# Tuning an antibody against an Aureobasidium cupin

The target is a cupin 2 conserved barrel domain-containing protein from Aureobasidium.

Target sequence, possibly a single domain of the protein: MAPKSRKEAEAEVRGWGFSHVFTWTDRPNAHYPPHTHAGVTTHLVLKGSLTLTYPDDPDPRKEQCHVGDRFDVDANKCHEVWIGPEGCTYVIGE

Starting antibody Fv, with heavy (H:) and light (L:) chains each numbered sequentially: VH: EVQLVESGGGLVQPGGSLRLSCAASGFTDDQGNVHWVRQAPGKGLEWVAVVYLTSGDTNYADSVKGRFTISADTSKNTAYLQMNSLRAEDTAVYYCSREEKRYAFAMAYWGQGTLVTVSS VL: DIQMTQSPSSLSASVGDRVTITCRASQDIDDDLAWYQQKPGKAPKLLIYSADDLYSGVPSRFSGSRSGTDFTLTISSLQPEDFATYYCQQFDPDYDFGTFGQGTKVEIK

Folding the sequences together gives this model.
């Protein structure tokens, strides 16, 4: 099965109801330290992988996301992300 | 207001070295990728190098590999291009440029350029 | 290594003309192509990103399109301020660099 194109993935995320939709690519092993966003954000992985954790949760766990996975982050929810060893391309909706 | 300001250009002899700086201001995050692009007099644009701010990774055009080094100091909002073993064909205006996250795969921000002349 | 072949290298046109400039990529680059305008002594300005998306503040007479590896910039009705040199650029994280076309100079007839 051919990977979903960037334009198709962005259209899908717009269909989920997000008004600002864009695609971003991170290099292997990029790291986003614990942070928050004021609004709800969604993420759809197109290529590569990432690992997500919620460090302020009781007993926080790491969740891996691969091509086709979606994860949403609630407004003001603290989260931390590590980009996988092959990098990661993902569509962001906010 | 977003600004990029290049400095460090000048006249240098073949085989010499120069270090260019690109000072950034007005960016609300420091996660964008920083590029150098050059333009020889009367010629087109040539991409030179990139540094990825979140990973520190770099890449270079074949014409400059082994001679140029791009780097960034995020605490100073400044990127650098160390140019060694300069040749006459490196004579150009050097622009720094930066991606904007919401305008993927394009260089939305450009400085005004700094001239490097490599001449005997 | 991706090469961008831009044509024509120059053209002459009158105010009001429709102008079409093309870039061909040597391999598939998806929609990862930008168009820039550059006037003498100035830095380039972004016009189109992602092949067909108009950058903020750019007049609607500019448009981009893609057919396979062929990309087109169109100016629907040329204005006096549009006489400039235009460049396409490929940049895709999967390819590790950005490649420019050689440019198209648009001159007044």
């Amino acid at each position: 099965m051919a990977p979903k194109s960037r334009k198709e993935a962005e259209a899908e995320v717009r269909g989920w109801g997000f008004s600002h939709v864009f695609t971003w690519t991170d290099r292997p092993n990029a790291h986003y330290p614990p942070h928050t966003h004021a609004g709800v954000t969604t993420h759809l992985v197109l290529k590569g992988s990432l690992t997500l954790t919620y460090p302020d949760d009781p007993d926080p766990r790491k969740e891996q996301c691969h091509v086709g996975d979606r994860f949403d982050v609630d407004a003001n929810k603290c989260h931390e992300v590590w980009i996988g060893p092959e990098g990661c391309t993902y569509v962001i909706g906010e | 207001e977003v600004q990029l300001v290049e400095s460090g250009g000048g006249l240098v002899q073949p085989g010499g070295s120069l270090r260019l700086s690109c000072a950034a201001s007005g960016f609300t995050d420091d996660q964008g990728n920083v590029h150098w692009v050059r333009q020889a007099p009367g010629k087109g644009l040539e991409w030179v190098a990139v540094v990825y701010l979140t990973s520190g990774d770099t890449n270079y055009a074949d014409s400059v590999k082994g001679r140029f080094t791009i780097s960034a100091d995020t605490s100073k909002n400044t990127a650098y291009l160390q140019m060694n073993s300069l040749r006459a064909e490196d004579t150009a205006v050097y622009y720094c440029s930066r991606e904007e996250k919401r305008y993927a795969f394009a260089m939305a921000y450009w400085g005004q350029g700094t001239l490097v002349t490599v001449s005997s | 290594d991706i090469q961008m072949t831009q044509s024509p290298s120059s053209l002459s046109a009158s105010v009001g003309d429709r102008v079409t400039i093309t870039c061909r990529a040597s391999q598939d680059i998806d929609d990862d192509l930008a168009w820039y305008q550059q006037k003498p002594g100035k830095a380039p300005k972004l016009l189109i990103y992602s092949a067909d998306d108009l950058y903020s503040g750019v007049p609607s007479r500019f448009s981009g399109s893609r057919s396979g590896t062929d990309f087109t910039l169109t100016i629907s009705s040329l204005q006096p301020e549009d006489f400039a040199t235009y460049y396409c650029q490929q940049f895709d994280p999967d390819y590790d660099f950005g490649t420019f076309g050689q440019g198209t100079k648009v001159e007044i007839k």

Every structure and binding effect here comes from a prediction model, so treat them as plausible estimates rather than measurements.

## The light chain at Arg6, Lys7 and Arg27

The first candidate is L:S50Y, in CDR-L2. L:Ser50 sits against a target helix, where it hydrogen bonds to Arg6 and makes a backbone hydrogen bond with Lys7. The modelled interaction gets much weaker. With tyrosine here the complex has no reliable predicted arrangement, so we cannot read off new contacts. A likely explanation is that serine fits close to the helix, where a large ring has too little room. The starting design remains the parent sequence, the best so far and the base for the next mutation.

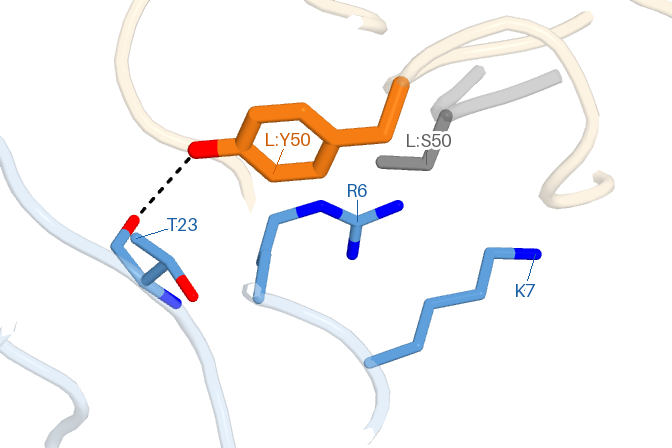
L:S50Y near target Arg6, Lys7 and Thr23, with the old side chain in gray, the new one in orange and target residues in blue. Throughout, dashed lines are the polar contacts of just the one model drawn; some don't hold up in repeat predictions, and the text doesn't count them.

Over in CDR-L3, L:D96F replaces an aspartate that forms a salt bridge with Arg27, on a target loop. Predicted binding stays about the same. The phenylalanine finds no lasting contact, so the salt bridge seems to have been dispensable, perhaps because H:Asp57 also pairs with that arginine. The mutation is not kept.

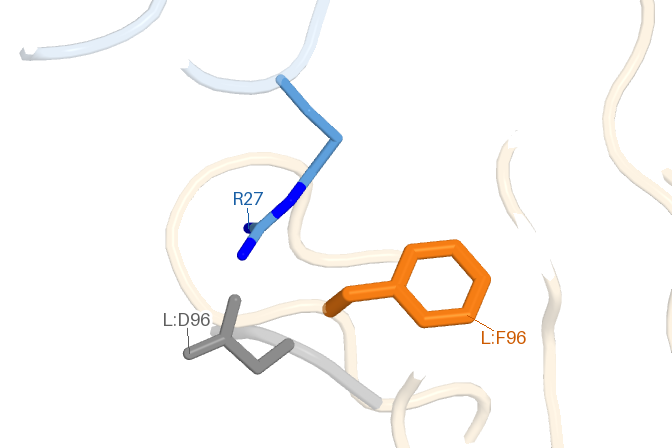
L:D96F beside target Arg27.

## CDR-H3 and the target's strands

H:Arg102 lies against target Phe22 and forms a salt bridge with Glu94, both on strands. The candidate H:R102M weakens the modelled interaction, leaving the binding mode uncertain. Methionine can imitate the long hydrocarbon stem of arginine but has no charged tip, which suggests that greasy contact alone is not enough here. The arginine stays.

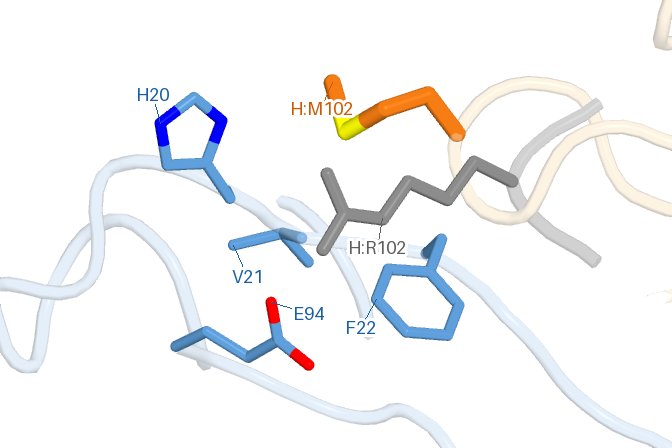
H:R102M with target His20, Val21, Phe22 and Glu94.

Further along the loop, H:F105Y adds a hydroxyl to a ring that rests against target Arg6. The modelled interaction gets stronger. H:Tyr105 keeps the Arg6 contact and gains a hydrogen bond to Thr25. Its neighbors engage too: H:Glu99 now meets Trp24, and H:Lys101 hydrogen bonds to target Tyr32 and Tyr90. The hydroxyl probably adds a polar anchor without sacrificing the ring's fit, helping the whole loop settle. This candidate becomes the parent sequence.

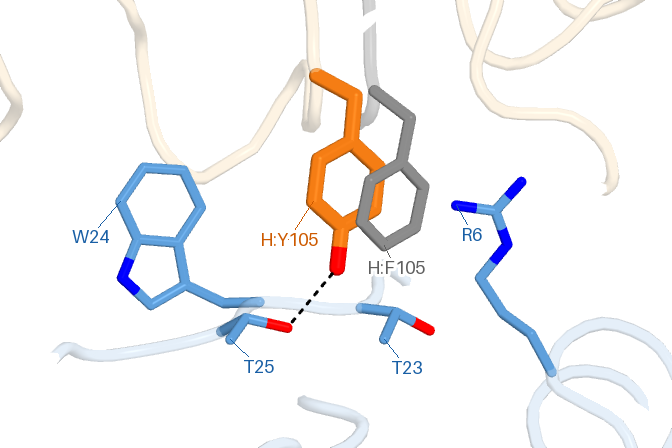
H:F105Y among target Arg6, Thr23, Trp24 and Thr25.

## Around the arginines and the central sheet

In CDR-L1, L:Asp30 only grazes target Arg6. Mutating it with L:D30Y leaves the modelled interaction essentially unchanged. The tyrosine is just as peripheral as the aspartate was. Elsewhere, H:Lys101 gains packing against Tyr90 while L:Asp31 loses its backbone hydrogen bond to Arg6. A larger side chain apparently offers little at a spot with so little target within reach, and the parent sequence stands.

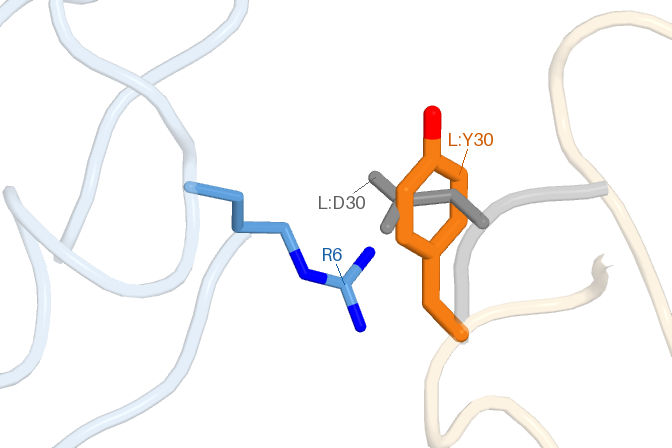
L:D30Y near target Arg6.

The next candidate, H:Y52R, changes a CDR-H2 tyrosine that leans on target Arg27. Predicted binding weakens, and the model cannot place the antibody with confidence. An aromatic ring is a good partner for the flat, positive end of an arginine. Removing that surface is the likely cost, and bringing in a second positive charge may add to it. H:Tyr52 is retained.

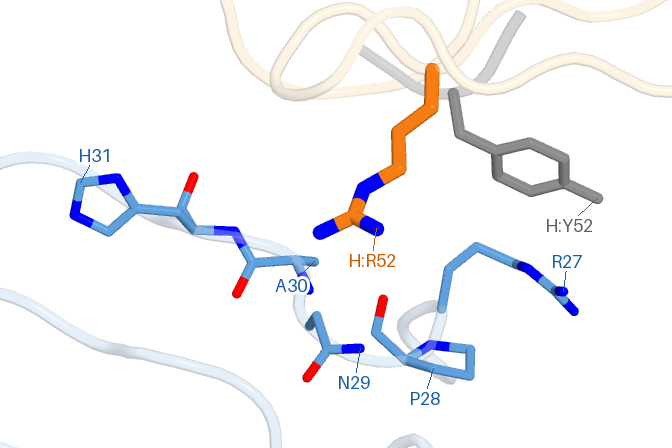
H:Y52R overlaid on the parent's pose, with target Arg27, Pro28, Asn29, Ala30 and His31.

H:R102Y returns to the CDR-H3 arginine. In the current parent sequence it touches target His20, Phe22 and Glu94, with a backbone hydrogen bond to His20 and the salt bridge to Glu94. This time the modelled interaction is far weaker, and no dependable binding mode emerges. A tyrosine might seem a natural match for Phe22, but like methionine it cannot balance the charge on Glu94. Its rigid ring may also fit poorly where a flexible chain lay. The mutation is dropped.

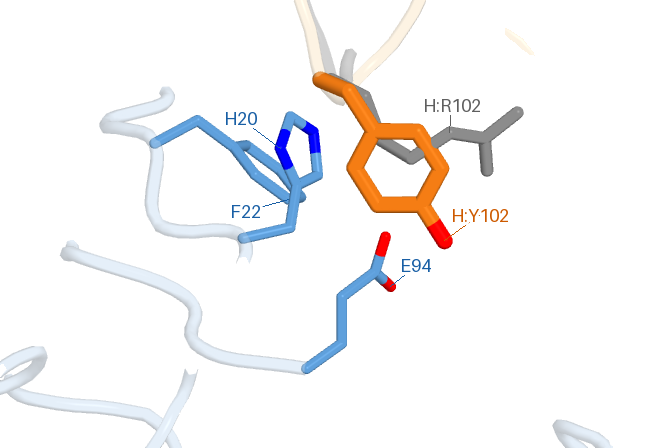
H:R102Y laid onto the parent's pose, with target His20, Phe22 and Glu94.

L:Asp31, in CDR-L1, makes a backbone hydrogen bond to target Arg6 and lies against Lys7. With L:D31Q, the modelled interaction holds about level. Glutamine keeps only the Lys7 contact. Meanwhile H:Tyr105 leaves Arg6 to rest on Trp24 and Thr25, hydrogen bonding to the Thr25 backbone, and H:Glu99 loses touch with Trp24. These gains and losses seem to cancel, and the candidate is set aside.

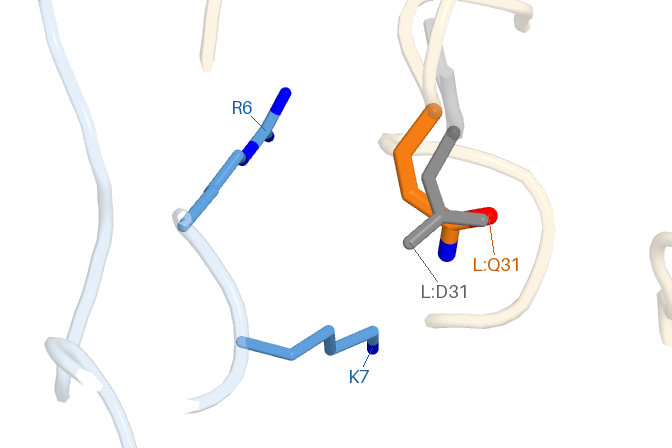
L:D31Q next to target Arg6 and Lys7.

Back in CDR-H3, H:A104P alters an alanine that just brushes target Thr23 and Trp24. The result is a stronger modelled interaction. Proline nestles against Phe22 and Trp24, making real contact where alanine fell short. Its ring is a compact nonpolar surface of the kind that sits well on aromatic side chains, and it also restricts the backbone, which may hold the loop in a useful shape. H:Pro104 joins H:Tyr105 in the parent sequence.

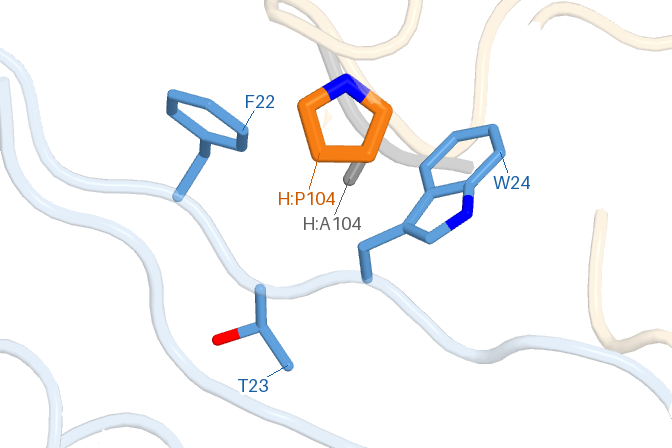
H:A104P against target Phe22, Thr23 and Trp24.

## The light-chain loops and H:Arg102

One candidate combines L:D30S with L:S50P. In this parent sequence both positions are at the fringe of the helix contact, L:Asp30 skimming Arg6 and L:Ser50 skimming Lys7. Predicted binding falls sharply, and the placement of the antibody becomes unreliable. Such light contacts do not explain so large a loss, and neither mutation is tested alone. Proline is a reasonable suspect, since it could distort CDR-L2 at a position that also responded badly to tyrosine, but L:D30S cannot be cleared. Neither is carried forward.

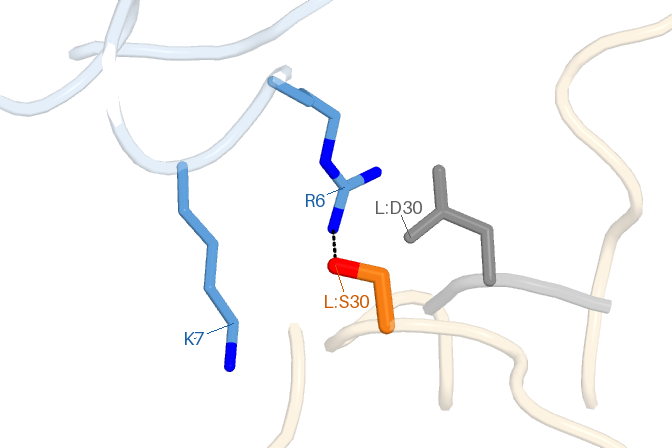
L:D30S with target Arg6 and Lys7.

L:D96F now comes up in a different setting, since L:Asp96 has no persistent target contact in the current parent sequence. Again the modelled interaction hardly moves. The phenylalanine does reach Arg27 this time, but L:Asp31 loses a salt bridge with Arg6. One change may offset the other, or this position may simply matter little. The aspartate stays.

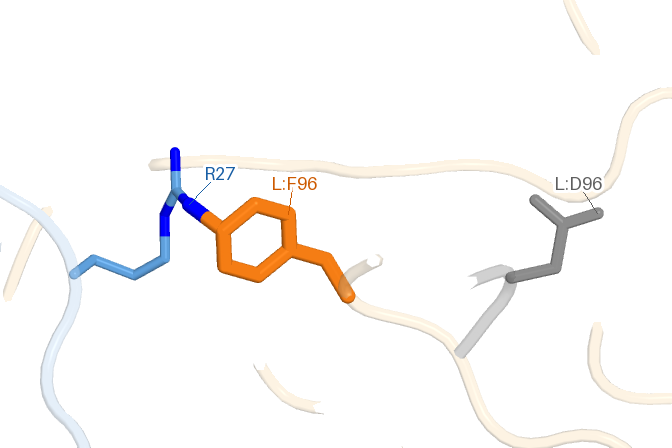
L:D96F by target Arg27, with the parent antibody laid onto the new pose.

Another pair joins H:R102H to L:D30Y. H:Arg102 still holds target His20, Phe22 and Glu94, while L:Asp30 is only marginally in touch with Arg6. Together the mutations make the modelled interaction much weaker, with no trustworthy structure to inspect. L:D30Y made little difference in an earlier parent sequence, so suspicion falls on the histidine, though it is not tested alone. It is shorter than arginine and mostly uncharged at neutral pH, and so probably shares the inability of methionine and tyrosine to form the Glu94 salt bridge. The pair is discarded.

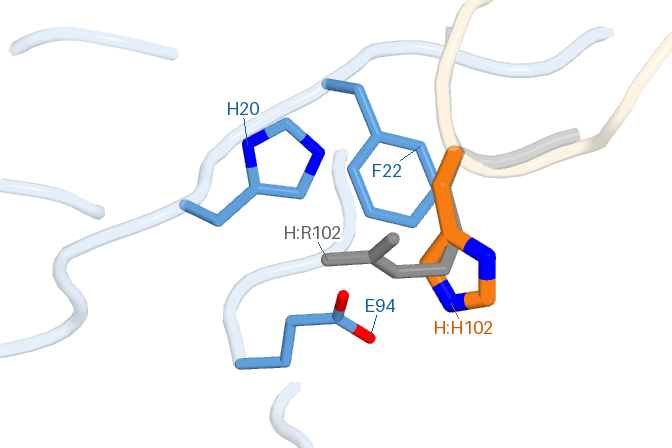
H:R102H superimposed on the parent's pose, with target His20, Phe22 and Glu94.

## The heavy chain around Trp24 and Tyr32

In CDR-H1, H:D29F and H:Q31G arrive together. H:Asp29 has no stable contact with the target, and H:Gln31 rests against target Tyr32. The modelled interaction strengthens. H:Phe29 makes no lasting target contact either, and H:Gly31 comes only faintly into contact with Trp24 and Tyr32, so the contacts do not account for the gain. The loop may take a better shape, as glycine allows unusual backbone angles and a phenylalanine can tuck into the antibody's own core. Neither mutation can be credited separately, and both enter the parent sequence.

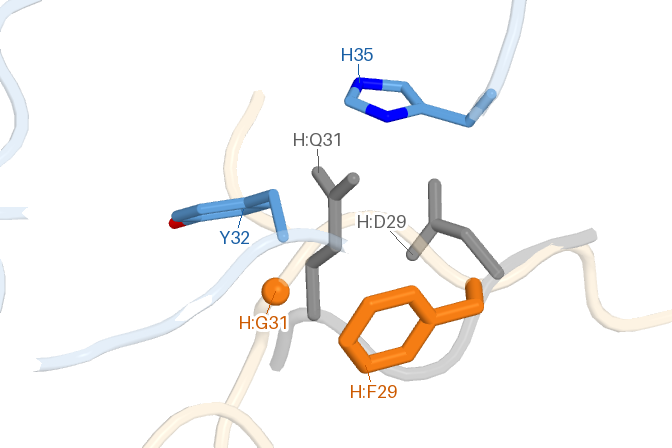
H:Q31G and H:D29F, with target Tyr32 and His35.

The following candidate pairs H:N33W in CDR-H1 with H:D57S in CDR-H2. H:Asn33 lies just at the edge of target Trp24, and H:Asp57 forms a salt bridge with Arg27. A much weaker modelled interaction follows, and the antibody docks differently. In that arrangement H:Trp33 meets Phe22 and Trp24, while H:Ser57 lies against Trp24 and Tyr32 and hydrogen bonds to the latter. These new contacts evidently do not replace the fit that is lost. Added bulk, the missing salt bridge or both could be responsible, and the parent sequence is unchanged.

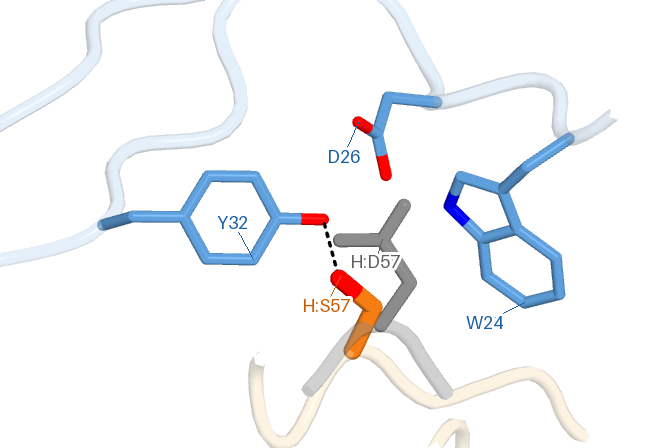
H:D57S with target Trp24, Asp26 and Tyr32, the parent antibody laid onto the new pose.

Taken alone, H:N33W replaces the same asparagine at the edge of Trp24 while leaving H:Asp57 in place. Predicted binding again drops steeply. The tryptophan does press against Trp24, but probably at the cost of crowding the surrounding loops. This mutation is therefore enough to cause a large loss by itself, and the effect of H:D57S remains unknown. H:Asn33 is kept.

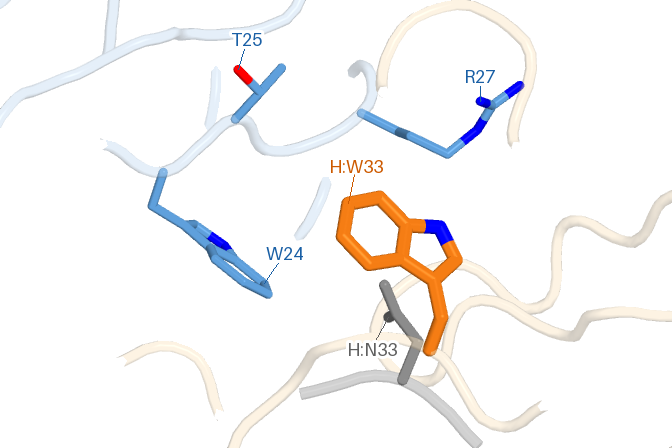
H:N33W near target Trp24, Thr25 and Arg27.

H:Y52S puts a small polar residue in place of the tyrosine that lies against target Arg27. The modelled interaction gets weaker. Serine makes no steady contact with the target. Since both serine and arginine lose ground here, the simplest reading is that Arg27 benefits from an aromatic face to rest on. The tyrosine remains.

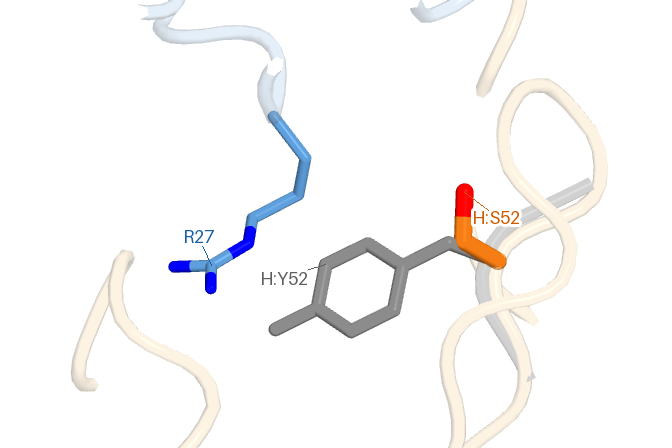
H:Y52S beside target Arg27.

In CDR-H3, H:Lys101 runs along target Trp24 and Tyr90 and hydrogen bonds to Tyr32 and Tyr90. The mutation H:K101Q greatly weakens the modelled interaction, and the predicted complex is too uncertain to interpret. Glutamine can form hydrogen bonds, but it is shorter and neutral. Lysine's reach and positive tip probably both matter among these aromatic residues, which can attract a cation as well as accept its hydrogen bonds. The lysine stays.

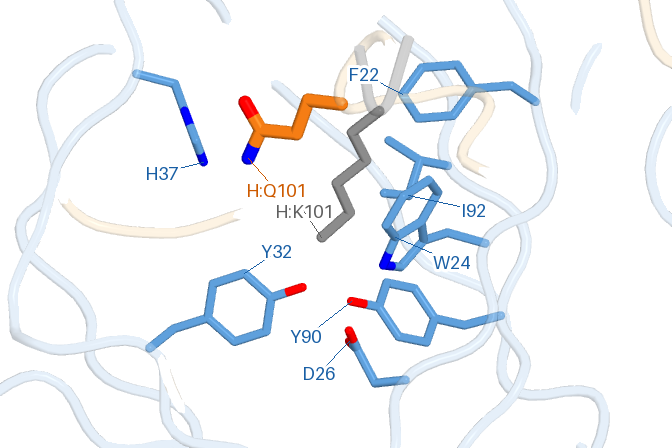
H:K101Q placed on the parent's pose, with target Phe22, Trp24, Asp26, Tyr32, His37, Tyr90 and Ile92.

## CDR-L1 against the helix

L:Asp32 forms a salt bridge with target Arg6, and L:D32Y exchanges it for an aromatic residue. The modelled interaction comes out much the same. L:Tyr32 lies against Arg6, while H:Tyr105 loses its packing on that arginine and L:Asp52 loses its salt bridge with Lys7. Arg6 seems able to accept either an acid or a ring as a partner, with no net benefit from the trade. The mutation is not adopted.

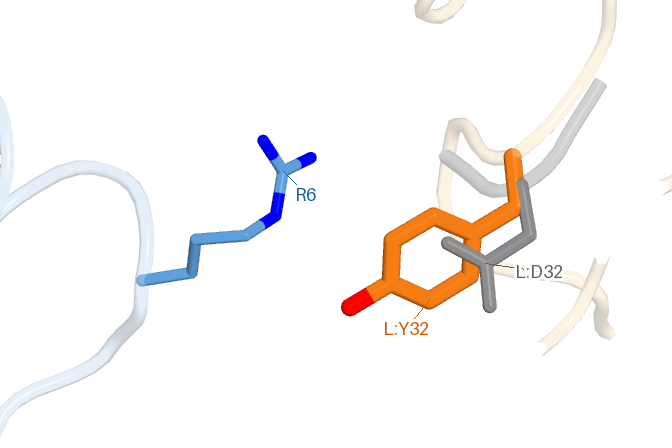
L:D32Y against target Arg6.

## What this target wants

The best design overall carries H:D29F, H:Q31G, H:A104P and H:F105Y, with the light chain unchanged. Its modelled interaction is far stronger than that of the starting design, and its interface is predicted with confidence.

Final sequence: VH: EVQLVESGGGLVQPGGSLRLSCAASGFTFDGGNVHWVRQAPGKGLEWVAVVYLTSGDTNYADSVKGRFTISADTSKNTAYLQMNSLRAEDTAVYYCSREEKRYPYAMAYWGQGTLVTVSS VL: DIQMTQSPSSLSASVGDRVTITCRASQDIDDDLAWYQQKPGKAPKLLIYSADDLYSGVPSRFSGSRSGTDFTLTISSLQPEDFATYYCQQFDPDYDFGTFGQGTKVEIK

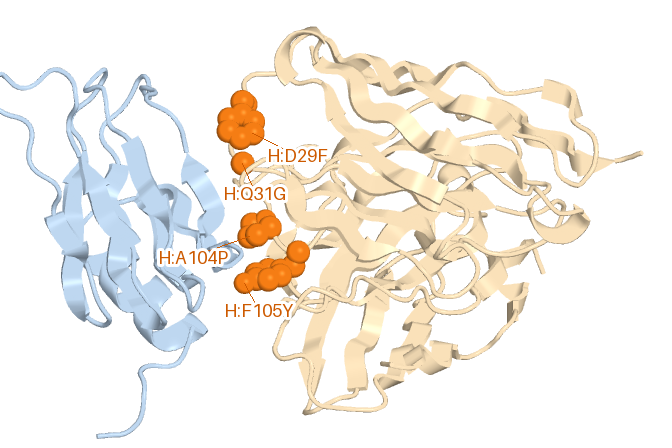
The whole final complex, with the target in pale blue, the antibody in pale orange and side chains that differ from the start as orange spheres.

The predictions favor an interface built around CDR-H3 lying across the target's strands. They call for long, positive side chains at H:101 and H:102: lysine to reach Trp24, Tyr32 and Tyr90, and arginine to cover His20 and Phe22 while pairing with Glu94. A compact proline at H:104 suits Phe22 and Trp24. Tyrosine is preferred to phenylalanine at H:105, where in the final model it both rests against Arg6 and hydrogen bonds to it.

On the target loop, the predictions favor an aromatic ring at H:52 for Arg27, which also meets H:Asp57 and L:Tyr95. At the helix, L:Asp31 and L:Asp32 pair with Arg6 and L:Asp52 pairs with Lys7, though L:31 and L:32 each tolerate the uncharged replacement tried. L:30 and L:96 accept an aromatic residue without benefit. In CDR-H1, H:Phe29 and H:Gly31 are favored as a pair, for reasons the contacts leave open.

The predictions argue against removing the charge at H:101 or H:102, giving up the ring at H:52, or putting a bulky aromatic at H:33 or L:50. A small residue near the target is not always a gap to fill: the modest additions at H:104 and H:105 improve predicted binding, while large rings in place of that asparagine and serine sharply reduce it.